Designing a minibinder against a DUF1488 family protein

The binder covers a largely helical surface of a DUF1488 family protein from Rhodospirillales, where leucines and other nonpolar side chains lie among polar and charged ones, with loops at the margins. Every structure described here, and every gain, loss or tie, is estimated by computation and has not been measured.

The target sequence: MPHQKVTAVLLRFLGEAGIYFPDRDAIRFTALSGGDALDCFVTRSALEVIGCSQSDRPAALIARFQQNRALIELAATVKYQRSPAGSVIALEAGDLQDLSQDLTRRLTPSRPGKTFDMEG

The starting minibinder, 91 residues long: MRRRRSLDEIIDEEALRRLLEQMLRNQFRMVEELEARGMYSEELRRIMDELRSLMRALEEAGGEDAEEILRRIFERFEEVMRMLRRIMRRQ

Here is the predicted structure of the unmutated complex.
Amino acid sequence: MPHQKVTAVLLRFLGEAGIYFPDRDAIRFTALSGGDALDCFVTRSALEVIGCSQSDRPAALIARFQQNRALIELAATVKYQRSPAGSVIALEAGDLQDLSQDLTRRLTPSRPGKTFDMEG
Amino acid sequence: MRRRRSLDEIIDEEALRRLLEQMLRNQFRMVEELEARGMYSEELRRIMDELRSLMRALEEAGGEDAEEILRRIFERFEEVMRMLRRIMRRQ
């Protein structure tokens, strides 16, 4: 194998409505990595990072998941790319906080010190 | 834990824009629900109007201008989320 390019494995998501799992207090959804199915979970605490209220009812958690699906799926993809072990991806509040930091860093210029933060 | 993959290695600019658009649509929906219940402020409305203007400016921008506009969008998005959390806590 003289040359091998590492290609990032993109997760595909089924797009079905999430299912509330009481034992994990989380919404379950499914990702596909090539031919392998991966169980994904996003906890209530993770959804609270995204939203503005504490939702105690499963229907409200499912709605918040559906409304923020692209963000949650990106978080699952990021976590998978950084830790590809196992058959389960469990998103916690820290994972969404880390993604928020990554988004901020992506949007920051590569050279620090040039900003509009002072009125001159 | 010495290195973390950056978002540059995972998503491109187009995907980032689509993500921000979805996040903003959800935030507009949340604000509209509060307005319908009489639970909003003039400050919140002004920030949401600024976000609409920034999204329009992003459509016309390229290169470094687009990056700065995206950063401002994300900063104002976070500010709105903090305001919404305060409003919802009084519930």

Each step makes one or more swaps in the binder and is compared with the running best, which at first is the starting design.

What happens with E32R, in the binder's first helix?

Prediction: The variant is a better predicted binder and becomes the running best. Neither the glutamate nor the arginine keeps in steady contact with the target, and binder L19 loses its packing against target L103. The swap reverses a charge, but the contacts do not explain the gain.

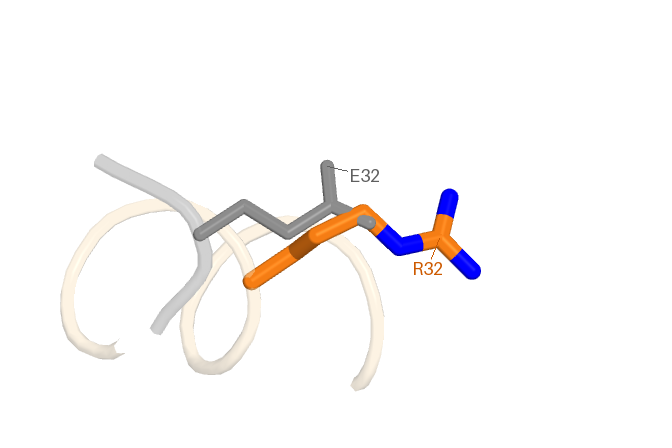
E32R has no target residue near enough to draw; in the close-ups, old side chains are gray, new ones orange and target residues blue. Here and below, any dashes link polar atoms that lie close in one sampled model; some don't hold up in repeat predictions, and the text doesn't count them.

How does M81F, in the third helix, fare?

Prediction: It ranks far worse. The methionine only grazes target I50, G51 and C52, and with phenylalanine the model finds no reliable pose. A rigid ring may not fit where a flexible chain does.

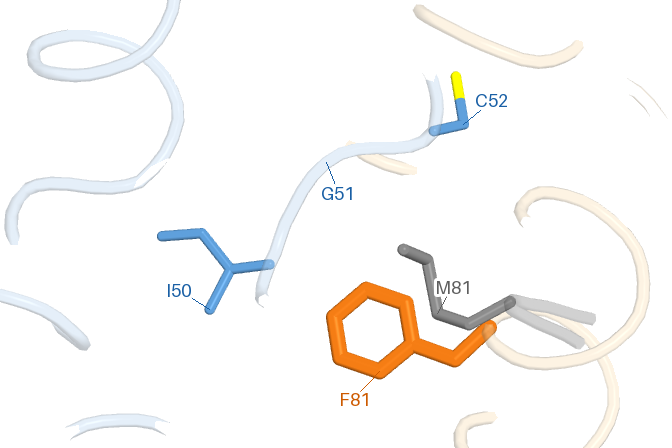
M81F is overlaid on the earlier pose, beside target I50, G51 and C52.

What does E14D do in the first helix?

Prediction: The predicted effect is negative. Neither acid has a lasting contact with the target, although binder R5 stops packing against target Q81. Aspartate generally suits helices less well than glutamate, so the cost may arise within the binder.

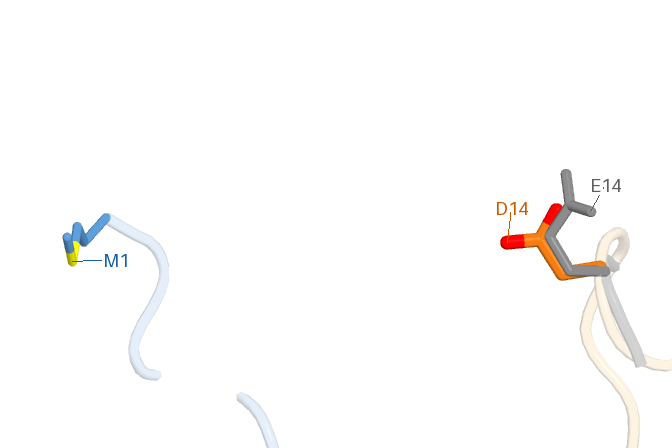
E14D is shown with target M1.

What comes of R5K, in the binder's opening loop?

Prediction: The ranking is about the same, and the running best keeps R5. Arginine packs against target Q81 and hydrogen-bonds to it. Lysine gives up the packing, keeps the hydrogen bond and adds a backbone hydrogen bond with target R82. The two long, positive side chains seem to serve about equally well.

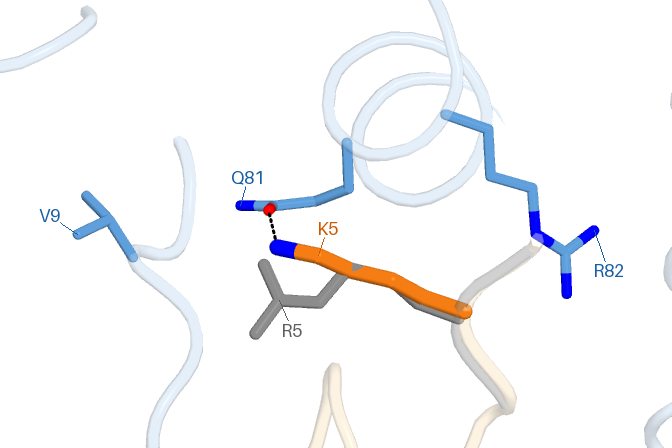
R5K is shown with target V9, Q81 and R82.

What is the effect of L19M, in the first helix?

Prediction: The design is far less likely to bind, by the model. Leucine rests against target A70 and L71, whereas the methionine variant has no dependable placement. Both side chains are nonpolar, which suggests that this patch depends on leucine's particular shape.

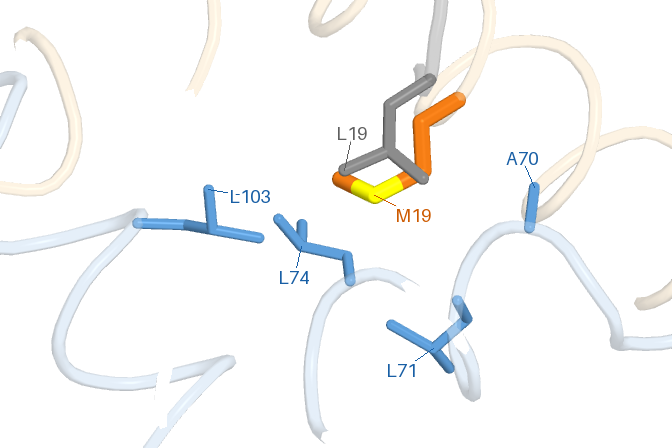
L19M is shown with target A70, L71, L74 and L103.

And L16I, one turn earlier in that helix?

Prediction: Predicted affinity is far lower. Leucine packs against target R106 and L107, and with isoleucine the complex cannot be modelled with confidence. Isoleucine is the same size but branches next to the backbone, which may spoil the fit or strain the helix.

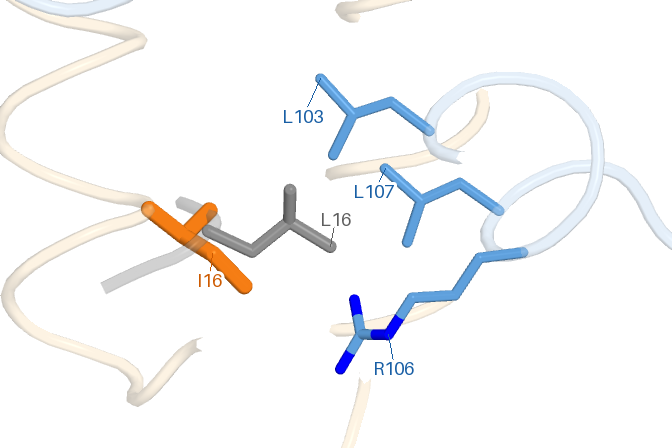
L16I is shown with target L103, R106 and L107.

How does N26Q, further along the first helix, compare?

Prediction: It is a poorer predicted binder. Asparagine packs against target Q67 and hydrogen-bonds to target N68, while glutamine keeps only the packing. Its extra carbon probably carries the amide out of position. Binder R5 also loses its packing on target Q81, and binder R85 its hydrogen bond to the backbone of target V49.

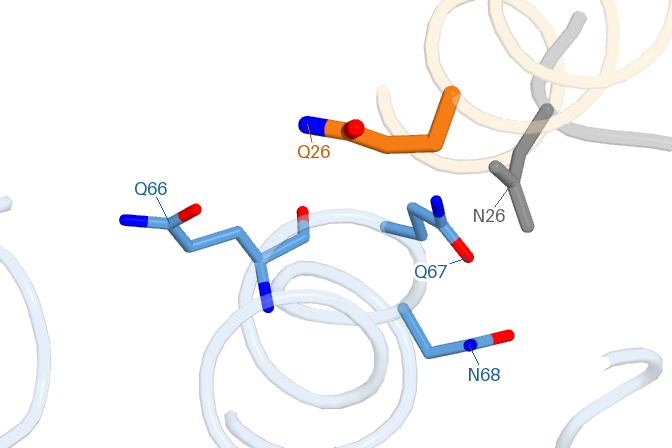
N26Q is shown with target Q66, Q67 and N68.

What follows from F74M, in the third helix?

Prediction: The variant ranks worse. Phenylalanine lies against target L103, T104 and L107, and methionine leaves the pose uncertain. A broad, flat ring plausibly covers this mostly nonpolar patch better than a thin chain.

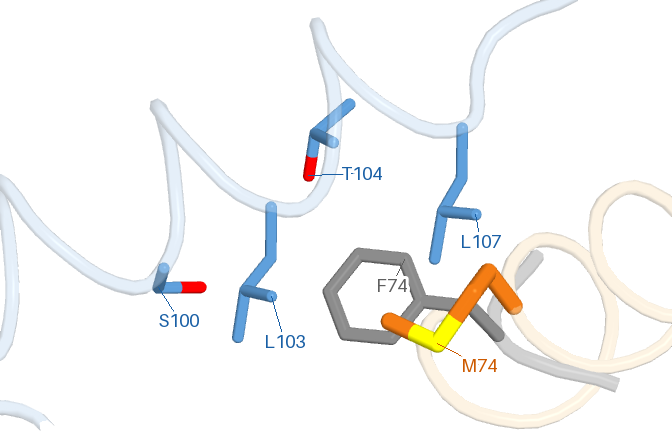
F74M is overlaid on the earlier pose, with target S100, L103, T104 and L107.

What about F74Y at the same position?

Prediction: Predicted affinity is lower. Tyrosine keeps the packing against target L103, T104 and L107 and adds a hydrogen bond to T104. The hydroxyl may cost more to take out of water than that bond repays, so an added contact need not improve a design.

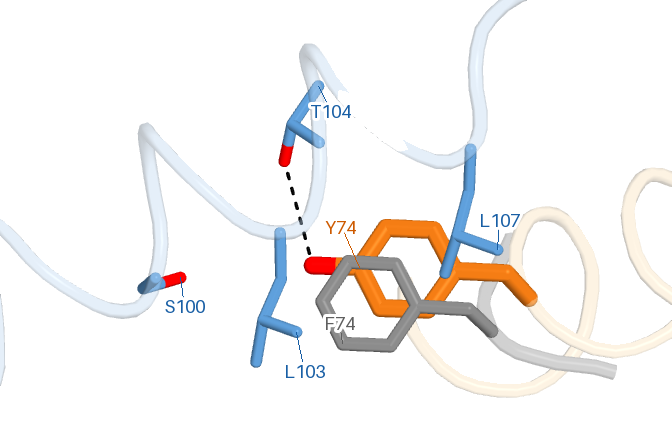
F74Y is shown with target S100, L103, T104 and L107.

What happens when D8S/L19E/R85D are made together?

Prediction: The predicted effect is strongly negative, and no credible pose emerges. In the running best, loop residue D8 forms a salt bridge with target R106, L19 packs against target A70 and L71, and third-helix R85 hydrogen-bonds to the backbone of target V49. Serine lacks the charge, glutamate brings charge to a nonpolar patch, and aspartate cannot donate that hydrogen bond. Any of these could contribute.

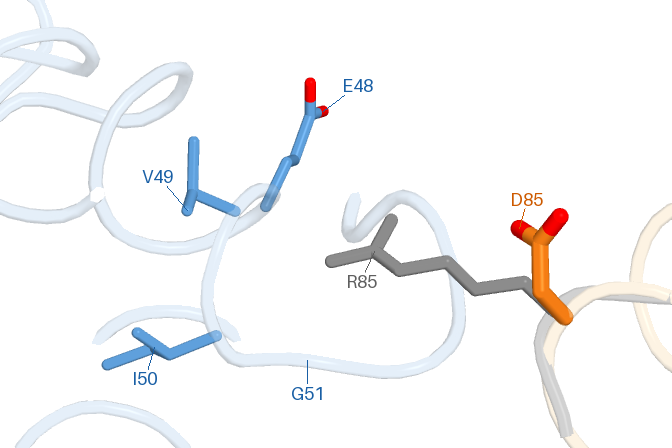
R85D is overlaid on the earlier pose, with target E48, V49, I50 and G51.

How does the combination R5T/E9P/M88V fare?

Prediction: This design is more likely to bind, by the model, and all three swaps join E32R in the running best. In the opening loop, R5 engaged target Q81, whereas threonine packs against target R105 and R106. E9 only brushed target V6, whereas proline packs against target A8 and may stiffen the loop.

In the third helix, valine keeps methionine's contact with target C52 and adds S53. Binder I10 also gains packing against target T77. The loop seems to settle differently, but no single swap can be given the credit.

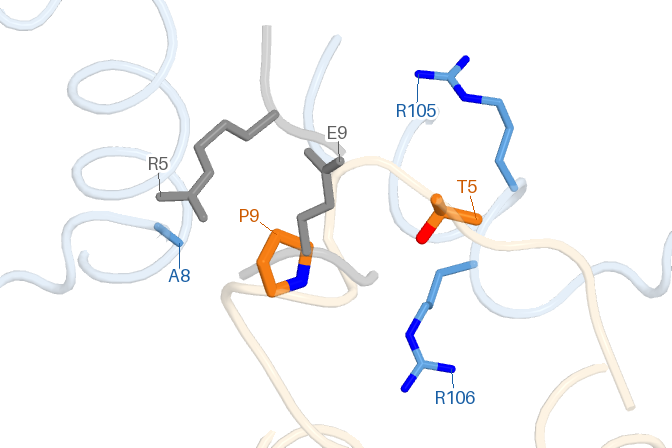
R5T and E9P are shown with target A8, R105 and R106, the old binder overlaid on the new pose.

What does M1S do at the start of the chain?

Prediction: The result is a much poorer predicted binder. Methionine has no persistent contact with the target in the running best, yet the serine variant cannot be placed reliably. The contacts offer no explanation.

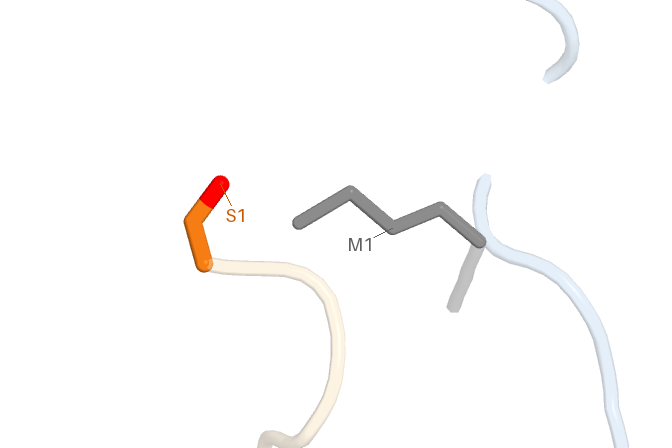
M1S is overlaid on the earlier pose, with no target residue near enough to draw.

What comes of L19V/Q22K/R29F, all in the first helix?

Prediction: The design ranks far worse, and its pose is unresolved. Before the swaps, L19 packs against target A70 and L71, Q22 lies on target A70 and hydrogen-bonds to its backbone, and R29 both packs against and hydrogen-bonds to target Q67. Valine has less reach, lysine replaces a neutral amide with a charge, and phenylalanine cannot make arginine's hydrogen bond. Their separate effects are unknown.

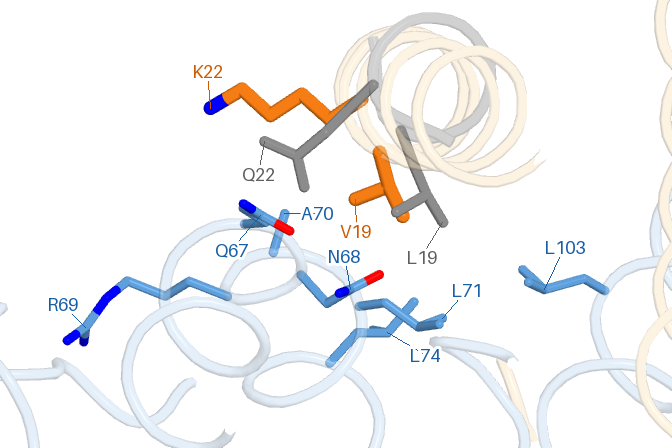
L19V and Q22K are shown with target residues including Q67, N68, A70 and L71.

What is the effect of R3P, in the opening loop?

Prediction: Predicted affinity is much lower. Arginine makes only glancing contact with target S110, and proline makes no steady contact. So small a change hardly explains the drop, though proline may restrict the backbone unfavorably here.

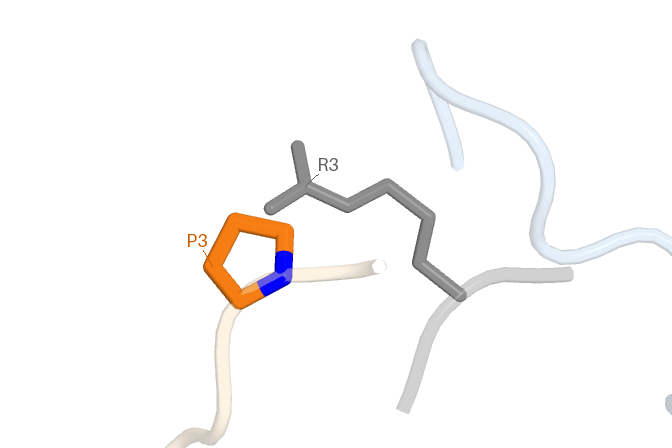
R3P is shown with the old binder overlaid on the new pose and no target residue near enough to draw.

How does D8S/I10F/N26V compare?

Prediction: It is much less likely to bind, by the model, which settles on no clear pose. Serine cannot keep D8's salt bridge with target R106, and valine cannot keep N26's hydrogen bond to target N68. Phenylalanine may crowd the site where loop residue I10 packs against target T77, V78 and Q81. D8S has now appeared in two unfavorable combinations, but has not been tested alone.

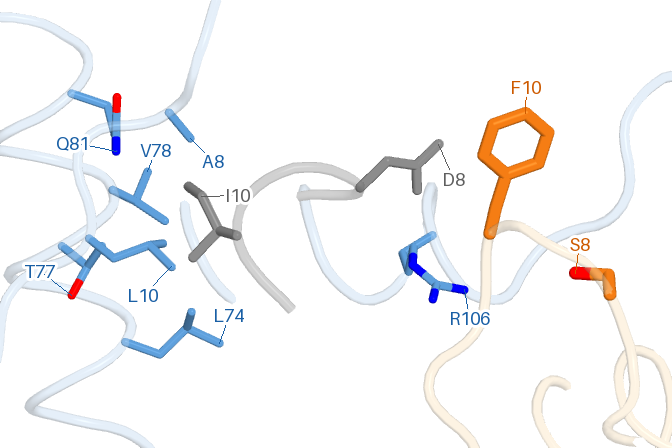
I10F and D8S are overlaid on the earlier pose, with target residues including T77, V78, Q81 and R106.

What happens with R2E/L19I/L70H?

Prediction: The predicted effect is heavily negative, with no trustworthy pose. Loop residue R2 lightly touches target R106 and T108, and third-helix L70 just reaches target L107. The swaps reverse the charge of the first and make the second more polar. Isoleucine also alters the shape that L19 presents to target A70 and L71. This fits a preference for leucine at 19, though only L19M tests that in isolation.

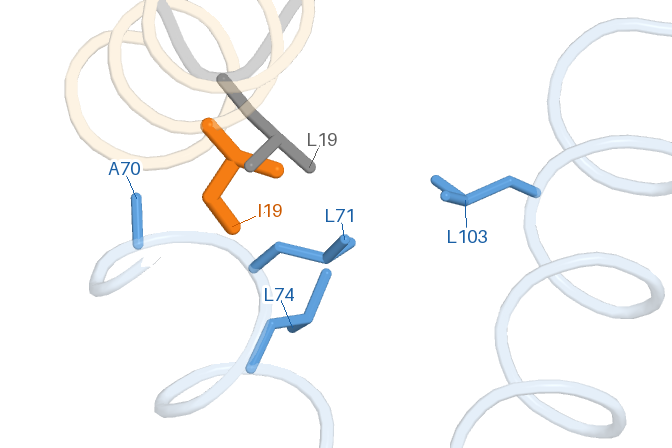
L19I is overlaid on the earlier pose, with target A70, L71, L74 and L103.

What does L20F do in the first helix?

Prediction: It is a far poorer predicted binder. Leucine only skims target L107, and the phenylalanine variant has no convincing pose. The larger ring may disturb the binder's own helix packing, so light contact with the target does not imply spare room.

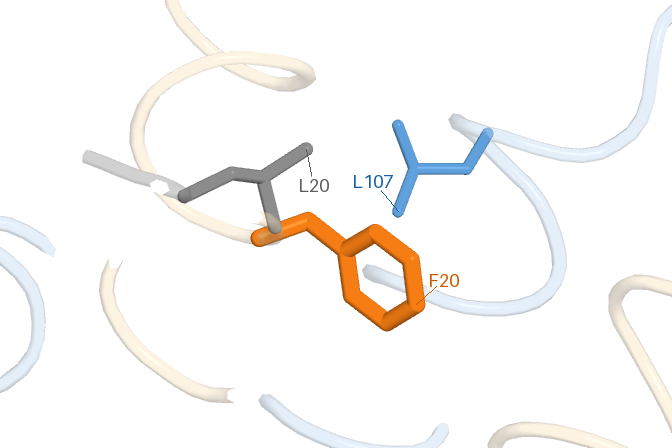
L20F is shown beside target L107.

What follows from L16M/M30A/F74L?

Prediction: The variant ranks far worse. The pose shifts, and methionine at 16 adds target L103 to leucine's contacts with R106 and L107. Alanine at 30, in the first helix, touches target G51 as well as the C52 that methionine met. Leucine at 74 keeps target T104 and L107 but trades L103 for T108.

Elsewhere, binder L7 gains target L99, and binder I10 and I11 gain target L74. Binder R29 loses its packing on target Q67, binder R71 leaves target L107, and binder R85 loses its bond to the target V49 backbone. The new packing appears not to make up for these losses, though no one swap can be blamed.

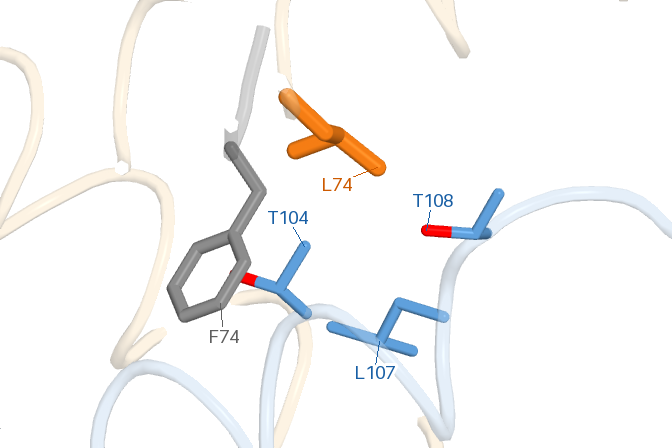
F74L is shown with target T104, L107 and T108, the old binder overlaid on the new pose.

How does L70M, in the third helix, fare?

Prediction: Predicted affinity is higher, and the swap is kept. Methionine, like leucine, only brushes target L107. The differences lie elsewhere: binder L7 gains packing against target L99 and binder N26 against target Q67, while binder T5 loses target R106. The flexible side chain may let the binder settle better, but its own contact does not explain the gain.

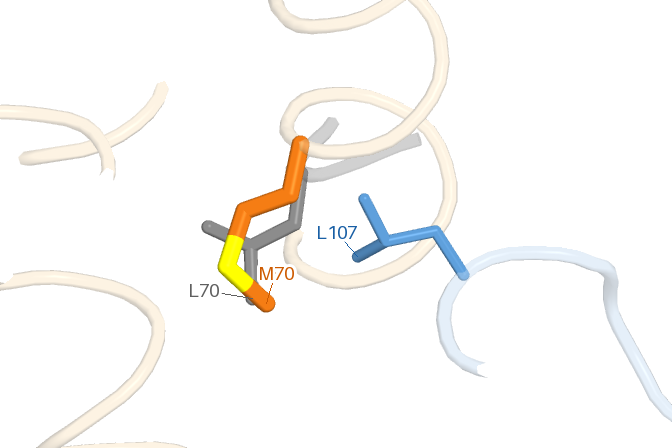
L70M is shown beside target L107.

Which design is the best overall?

It carries R5T/E9P/E32R/L70M/M88V, ranks far better than the starting design and has a confidently predicted interface.

Its sequence: MRRRTSLDPIIDEEALRRLLEQMLRNQFRMVRELEARGMYSEELRRIMDELRSLMRALEEAGGEDAEEIMRRIFERFEEVMRMLRRIVRRQ

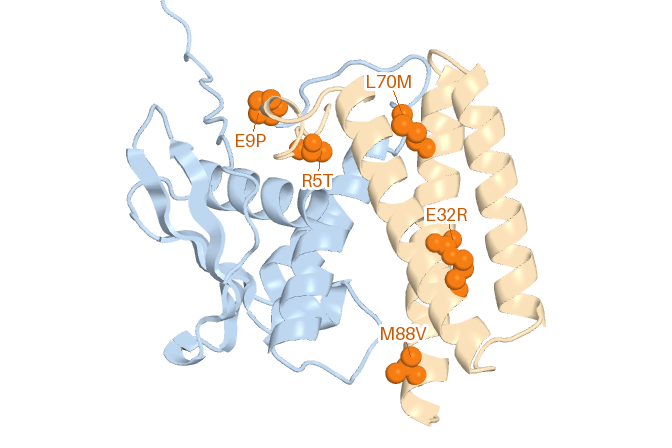
The final complex has the target in pale blue, the binder in pale orange and the side chains that differ from the start as orange spheres.

What does this target want from a binder?

The predictions favor closely fitted nonpolar side chains on the target's helices: binder L16 against target R106 and L107, binder L19 against target A70 and L71, and binder F74 against target L103, T104 and L107. From the opening loop, L7 covers target L74, L99, D102 and L103, and I10 meets target T77, V78 and Q81.

Around these contacts, the predictions favor polar groups with suitable reach, most clearly binder N26 bonding to target N68. The best design also bonds Q22 to the target A70 backbone and R85 to the target V49 and G51 backbones, though neither was tested alone. T5, P9 and V88 are favored as a set, while R32 and M70 help for reasons their own contacts do not show.

The predictions argue against reshaping the leucines at 16 and 19, replacing phenylalanine at 74, lengthening the amide at 26, or putting phenylalanine at 20 or 81. They also disfavor M1S, R3P and E14D, so even a position with little or no contact with the target cannot be assumed free to change.